# Nanobody swaps against a bacterial glutamine amidotransferase domain-containing protein

Target sequence: MNKHVLIFRHLECEGPGYLADYLDQAGIAHRLIRIDCGESAPEQLEPDVAGLVFMGGPMSVNDPLPWLNAELNLVRAAAKTGLPVLGHCLGGQIISKALGATIAPMGFREIGWHPVERCDNAAPSEWLGELPASFDAFHWHGEHFTLPTGAQHLLRSAACEHQAYALGNMLALQCHVEMTPALVHEWCRLYARELDAPTGSVQDAEAMTAGLDTKTAQLNRIADTLYGHWISRL

Starting nanobody, numbered sequentially along the chain: QWQLVESGGGLVQAGGSLRLSCTASGFDFILVMMGWYRQTAGNEREWVAFIFSPRYKLYADSVKGRFTISRDNAKNTVYLQMNSLKPEDTAVYYCAALPLRIGEGLHWGQGTPVTVSS

Structure prediction before any mutation:
Amino acid sequence: MNKHVLIFRHLECEGPGYLADYLDQAGIAHRLIRIDCGESAPEQLEPDVAGLVFMGGPMSVNDPLPWLNAELNLVRAAAKTGLPVLGHCLGGQIISKALGATIAPMGFREIGWHPVERCDNAAPSEWLGELPASFDAFHWHGEHFTLPTGAQHLLRSAACEHQAYALGNMLALQCHVEMTPALVHEWCRLYARELDAPTGSVQDAEAMTAGLDTKTAQLNRIADTLYGHWISRL
Amino acid sequence: QWQLVESGGGLVQAGGSLRLSCTASGFDFILVMMGWYRQTAGNEREWVAFIFSPRYKLYADSVKGRFTISRDNAKNTVYLQMNSLKPEDTAVYYCAALPLRIGEGLHWGQGTPVTVSS
């Protein structure tokens, strides 16, 4: 049976980015479900699905979105069977809501390149491997999630306590490790109005794109560790 | 401060038609999604139709084939053409819009009542 990963996209500009490159290089088949084009999440997990990935978007899981219940039900079904699930930003919030956590506004935005810190010192996680204690990740969010019961807290930032957790074969990220130079440029253009008043937690486009090839290369090495552990569970 | 203003509601006999409009104003950002919800007394708002960018449309099963959503981006206006109306379509219809701004979620209009008499 040919198995594949399902990737859920919620907005055209928030596609899988580096994750697609990583899966291709690893020889992992994947299929993009374009929710933003009216495609539907499957009603149930089929035997040829090896894992689920949920990408970001400007939506809130607290709104009555017509596709949301189907995605939540898929995460819940995956949790019962141990099927690997990966979420980025909104996708991390979808996983969290499915598992009974709370998603709420922060009252401000965290946007741009900001350090995240490991918080697994007492029980080092396989998920983080030999990653340094602190590293830069890419951020673009205004909501946060609480940790589901039983989750291991993996990462935090100064602006957001819950940047990543793992629960079983599920990895939920608030930050974006999937960024490419093209995606950072595109988001700076499309989301430009969010950058009009930079703060300590909100960078402007010039700061975000400075040294971008180096920043995204470093980010992709972080992603290699996280994605490598995730695909080992497929 | 931006807002959504609905119009076009009213009283109509079963089998009739109405056209709802909703105009977004007072902002300077892209609306990536616009749509309609409806609510009857004592119940939660239910989704009716969405339009993402100009050509991608989604409908609730209860309205497919009877309702048509459309959008005029130059006017920041979304329309709901409601044909073959039934008494069960009686509700307050709310406009919803999603700005291209992270973490705000849906913005709502004040609603426009629709009554379909048998």

All structures and binding outcomes described here come from computation, not experiment.

## Round 1: Ile102Tyr and Gly105Phe

As a variant of the parent sequence, Ile102Tyr with Gly105Phe is a weaker predicted binder and is dropped. In the binder's CDR3, Ile102 rests against target Pro58, Trp140, His141, Tyr191 and Glu194. Tyrosine keeps these contacts and hydrogen-bonds to target Glu14, but loses a backbone hydrogen bond to target Arg109. Phe105 presses on target Ser60 and Asp63, which glycine only grazes. Contacts made by binder Asp28, Met33 and Leu58 are also lost, suggesting that the added bulk shifts the nanobody.

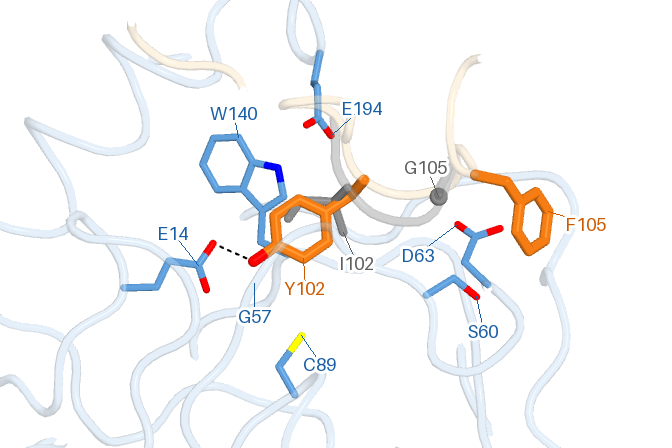
Ile102Tyr and Gly105Phe, with old side chains gray, new ones orange and target residues, including Glu14, Asp63 and Trp140, blue. Each close-up shows one of several predicted models, with close polar atoms joined by dashes; the description keeps to bonds found in a majority of the models.

## Round 2: Met33Ser and Phe52Leu

Against the parent sequence, Met33Ser with Phe52Leu likely loses heavily on predicted binding and is discarded. Binder Met33 (CDR1) and Phe52 (CDR2) both meet target Trp67, and Phe52 also touches target Asp36. The variant cannot be placed reliably, perhaps because shrinking both side chains removes too much hydrophobic contact with the tryptophan.

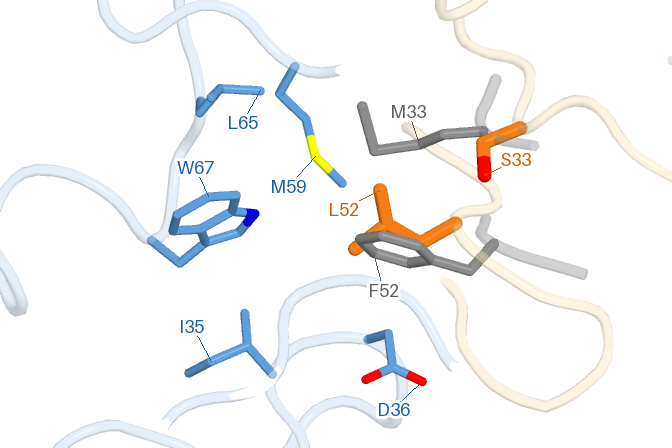
Met33Ser and Phe52Leu with target Asp36, Met59 and Trp67.

## Round 3: Pro99Leu and Arg101Ile

Pro99Leu with Arg101Ile, compared with the parent sequence, is predicted to bind more strongly, and both CDR3 swaps are kept. Binder residue 99 only brushes target Pro58 in either form. Binder Arg101 touches target Glu194 but lies near the like charge of target Arg109, whereas isoleucine keeps the contact without the charge. Relief of repulsion is a plausible cause, although neither swap is tested alone.

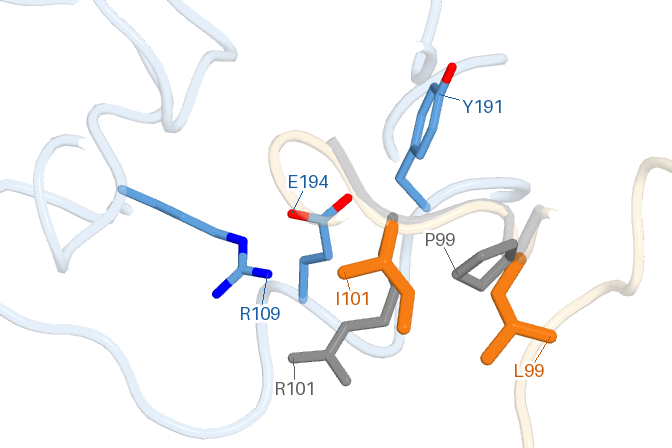
Pro99Leu and Arg101Ile with target Arg109, Tyr191 and Glu194.

## Round 4: Phe50Arg and Phe52Asn

Carrying Phe50Arg and Phe52Asn, the nanobody is expected to bind far less readily, so the parent sequence stands. The two CDR2 rings lie against a target patch formed by Asp36, Pro66 and Trp67. No dependable binding geometry emerges for the variant; charged and polar replacements presumably suit the proline and tryptophan rings poorly.

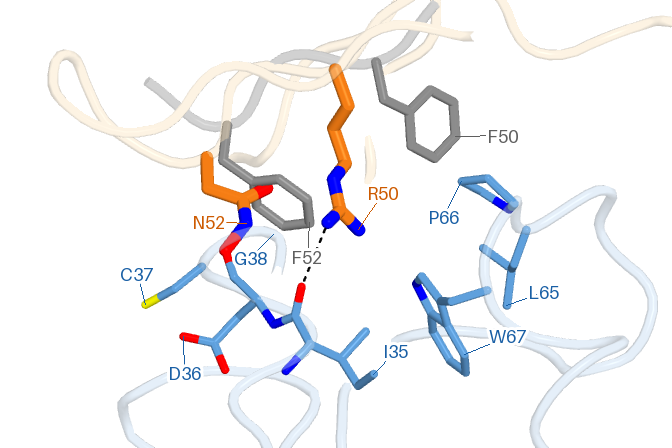
Phe50Arg and Phe52Asn with target Asp36, Pro66 and Trp67.

## Round 5: Gly105Phe and Leu106Tyr

Gly105Phe with Leu106Tyr probably impairs binding severely, according to the prediction, and is not kept. In CDR3, Leu106 lies against target Asp63 and forms a backbone hydrogen bond to it, while Gly105 hardly meets the surface. The variant's placement is uncertain, but adjacent aromatic rings may crowd this stretch of the loop.

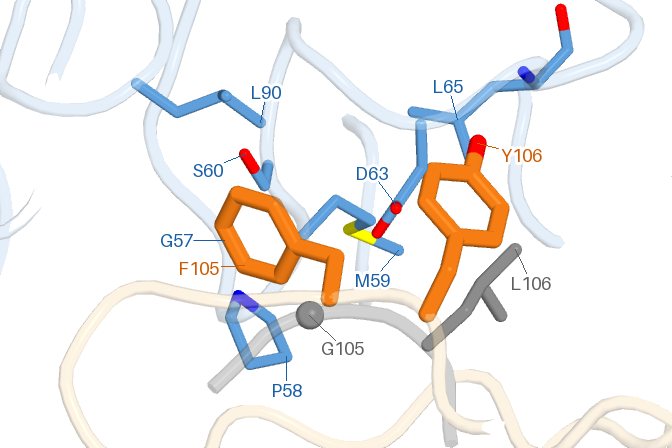
Gly105Phe and Leu106Tyr, overlaid on the parent's pose, with target Pro58, Ser60 and Asp63.

## Round 6: Ile101Arg and Leu106Asn

The variant with Ile101Arg and Leu106Asn is a far weaker predicted binder than the parent sequence and is rejected. The replaced residues touch target Glu194 and Asp63, respectively, and the new contacts cannot be assigned. Arginine may restore repulsion with target Arg109. However, the starting nanobody docks with Arg101 present, so losing the nonpolar Leu106 may also matter.

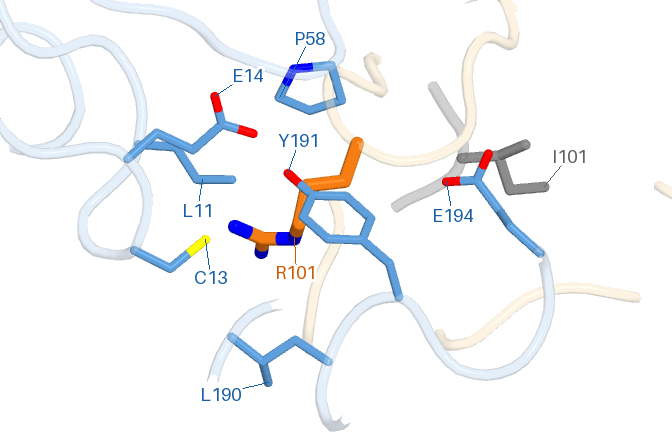
Ile101Arg, overlaid on the parent's pose, with target Glu14, Tyr191 and Glu194.

## Round 7: Phe52Tyr and Ile101Leu

Against the parent sequence, Phe52Tyr with Ile101Leu likely loses on modelled binding and is set aside. Leu101 preserves the contact with target Glu194. Tyr52 still meets target Asp36, but both it and binder Met33 lose target Trp67. The added hydroxyl may disturb this cluster, though its effect is not isolated.

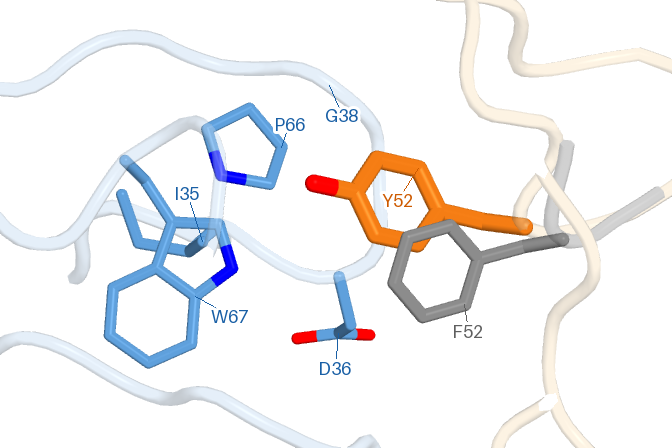
Phe52Tyr with target Asp36, Pro66 and Trp67.

## Round 8: Tyr56Phe and Leu100Tyr

Tyr56Phe with Leu100Tyr is computed to bind much more weakly than the parent sequence, which is retained. Tyr56 in CDR2 contacts target Cys37, and Leu100 in CDR3 sits among target Pro58, Leu190 and Tyr191. Without a trustworthy model of the variant complex, loss of the hydroxyl at 56 cannot be distinguished from crowding at 100.

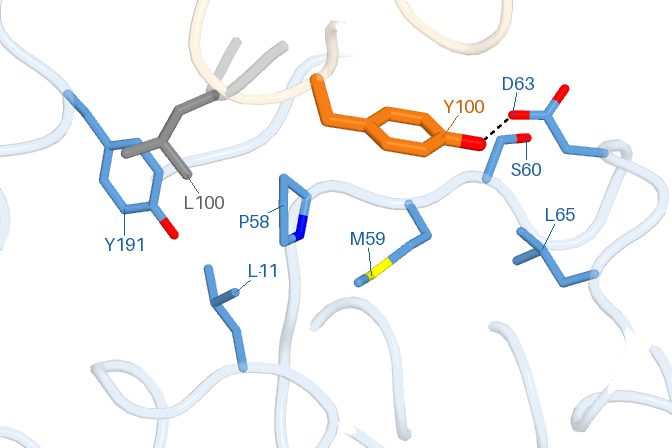
Leu100Tyr with target Leu11, Pro58 and Tyr191.

## Round 9: Pro54Gly and Ile102Val

With Pro54Gly and Ile102Val, the nanobody is predicted to bind more readily, and both swaps carry forward. Residue 54 in CDR2 makes no lasting target contact before or after. Val102 gives up packing against target Pro58, Tyr191 and Glu194, but retains Trp140 and His141, settles against Arg109, and keeps backbone hydrogen bonds to Arg109 and Glu194. Binder Asp28 loses its backbone hydrogen bond to target Arg193. These contacts do not clearly explain the gain; an easier fit for valine or greater loop freedom from glycine could contribute.

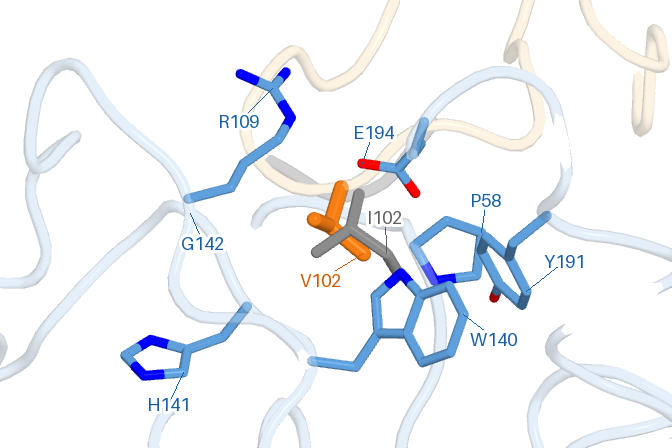
Ile102Val with target Arg109, Trp140 and His141.

## Round 10: Phe50Lys and Gly103Ala

Phe50Lys with Gly103Ala is expected to impair binding greatly and is dropped. Binder Phe50 covers target Pro66, while Gly103 in CDR3 skims target Pro58, Gly142 and Glu143. The variant finds no convincing placement. A charge beside Pro66 would echo round 4, but alanine could also restrict the CDR3 backbone.

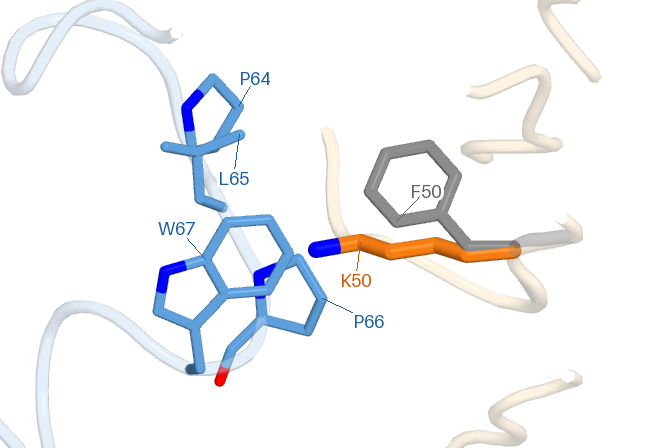
Phe50Lys, overlaid on the parent's pose, with target Pro64, Leu65, Pro66 and Trp67.

## Round 11: Phe52Leu and Ser53Pro

As a variant of the parent sequence, Phe52Leu with Ser53Pro is a much weaker predicted binder and is discarded. Binder residue 52 exchanges target Asp36 and Trp67 for Cys37, and the contacts of binder Val102 rearrange. Residue 53 has no stable target contact in either form, so any effect of proline probably acts through the shape of CDR2.

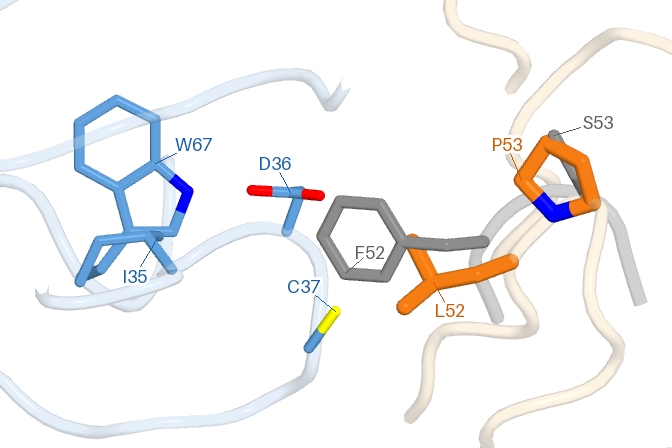
Phe52Leu and Ser53Pro with target Asp36, Cys37 and Trp67.

## Round 12: Leu31Ile and Leu58Ile

Against the parent sequence, Leu31Ile with Leu58Ile likely wins on computed binding, and both swaps are adopted. Neither residue at CDR1 position 31 engages the target consistently. In CDR2, Ile58 keeps leucine's contact with target Gly38 and adds target Pro66. Branching nearer the backbone may fit this surface better, although an indirect contribution from Ile31 remains possible.

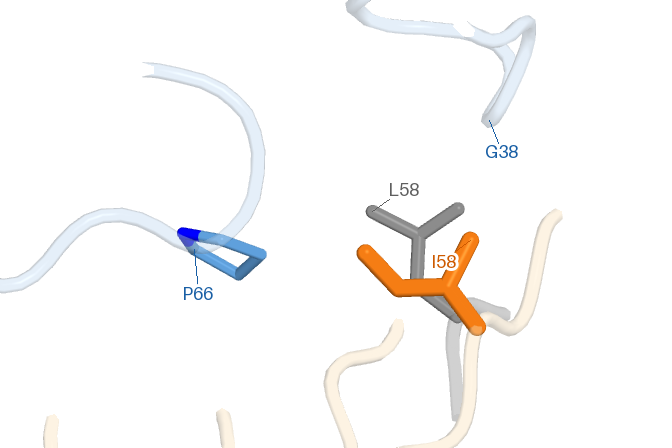
Leu58Ile with target Gly38 and Pro66.

## Round 13: Phe29Ser and Phe52Leu

Phe29Ser with Phe52Leu is about equivalent in predicted binding to the parent sequence, which stays in place. In CDR1, serine only grazes target Arg193, against which Phe29 rests. Leu52 keeps target Asp36 but loses Trp67. A new hydrogen bond from binder Ser53 to the backbone of target Asp36 may offset these losses.

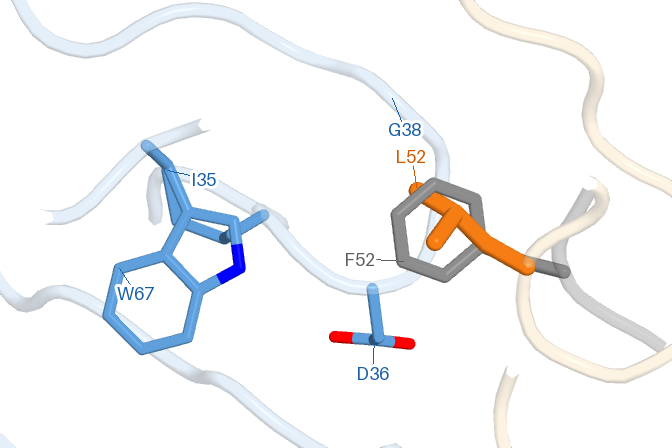
Phe52Leu with target Ile35, Asp36 and Trp67.

## Round 14: Phe52Leu and Ser53Pro

With Phe52Leu and Ser53Pro, now alongside Ile31 and Ile58, the nanobody is predicted to bind far less readily, and neither swap is kept. Leu52 touches target Asp36 and Cys37, but binder residues 52 and 33 both lose target Trp67. Pro53 scarcely reaches target Asp36. Since Leu52 is tolerated in round 13, proline is the likelier liability in this pair: it constrains the backbone and cannot donate serine's hydrogen bond.

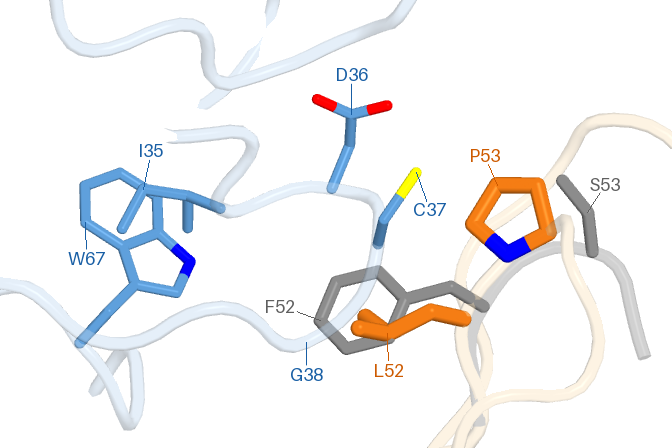
Phe52Leu and Ser53Pro with target Asp36, Cys37, Gly38 and Trp67.

## Final design and what the predictions favor

The best design combines Leu31Ile, Pro54Gly, Leu58Ile, Pro99Leu, Arg101Ile and Ile102Val. It has a confidently modelled interface and is predicted to bind far better than the starting nanobody.

Final sequence: QWQLVESGGGLVQAGGSLRLSCTASGFDFIIVMMGWYRQTAGNEREWVAFIFSGRYKIYADSVKGRFTISRDNAKNTVYLQMNSLKPEDTAVYYCAALLLIVGEGLHWGQGTPVTVSS

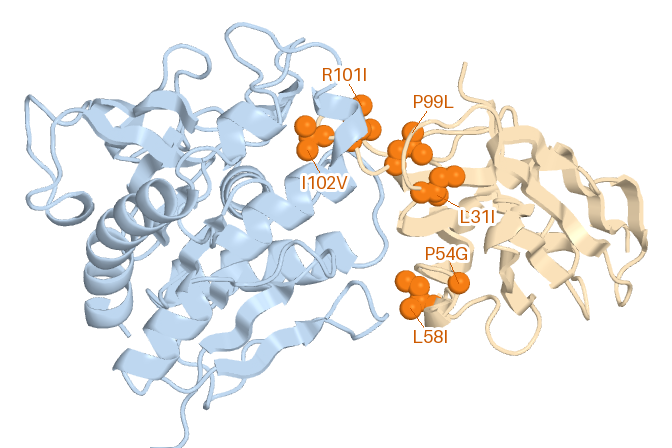
The final complex, with the target pale blue, the binder pale orange and side chains that differ from the start as orange spheres.

The predictions favor nonpolar cover for target Pro66 and Trp67, supplied by binder Met33, Trp47, Phe50, Phe52 and Ile58. Nearby, framework Tyr37 and Trp108 hold target Pro64, while elsewhere binder Asp28 forms a salt bridge with target Arg193.

In CDR3, they favor aliphatic side chains: Leu98 against target Pro58 and Met59, Leu100 against target Leu190 and Tyr191, and uncharged Ile101 against target Glu194. Compact Val102 meets target Arg109, Trp140 and His141, and Leu106 meets target Asp63, with backbone hydrogen bonds securing both positions.

They disfavor variants with charged or polar residues at binder positions 50 and 52, proline at 53, positive charge at 101, asparagine at 106, or aromatic rings at 100, 102, 105 and 106, even where extra contacts form. Because every swap is tested with a partner, these single-position preferences remain inferences.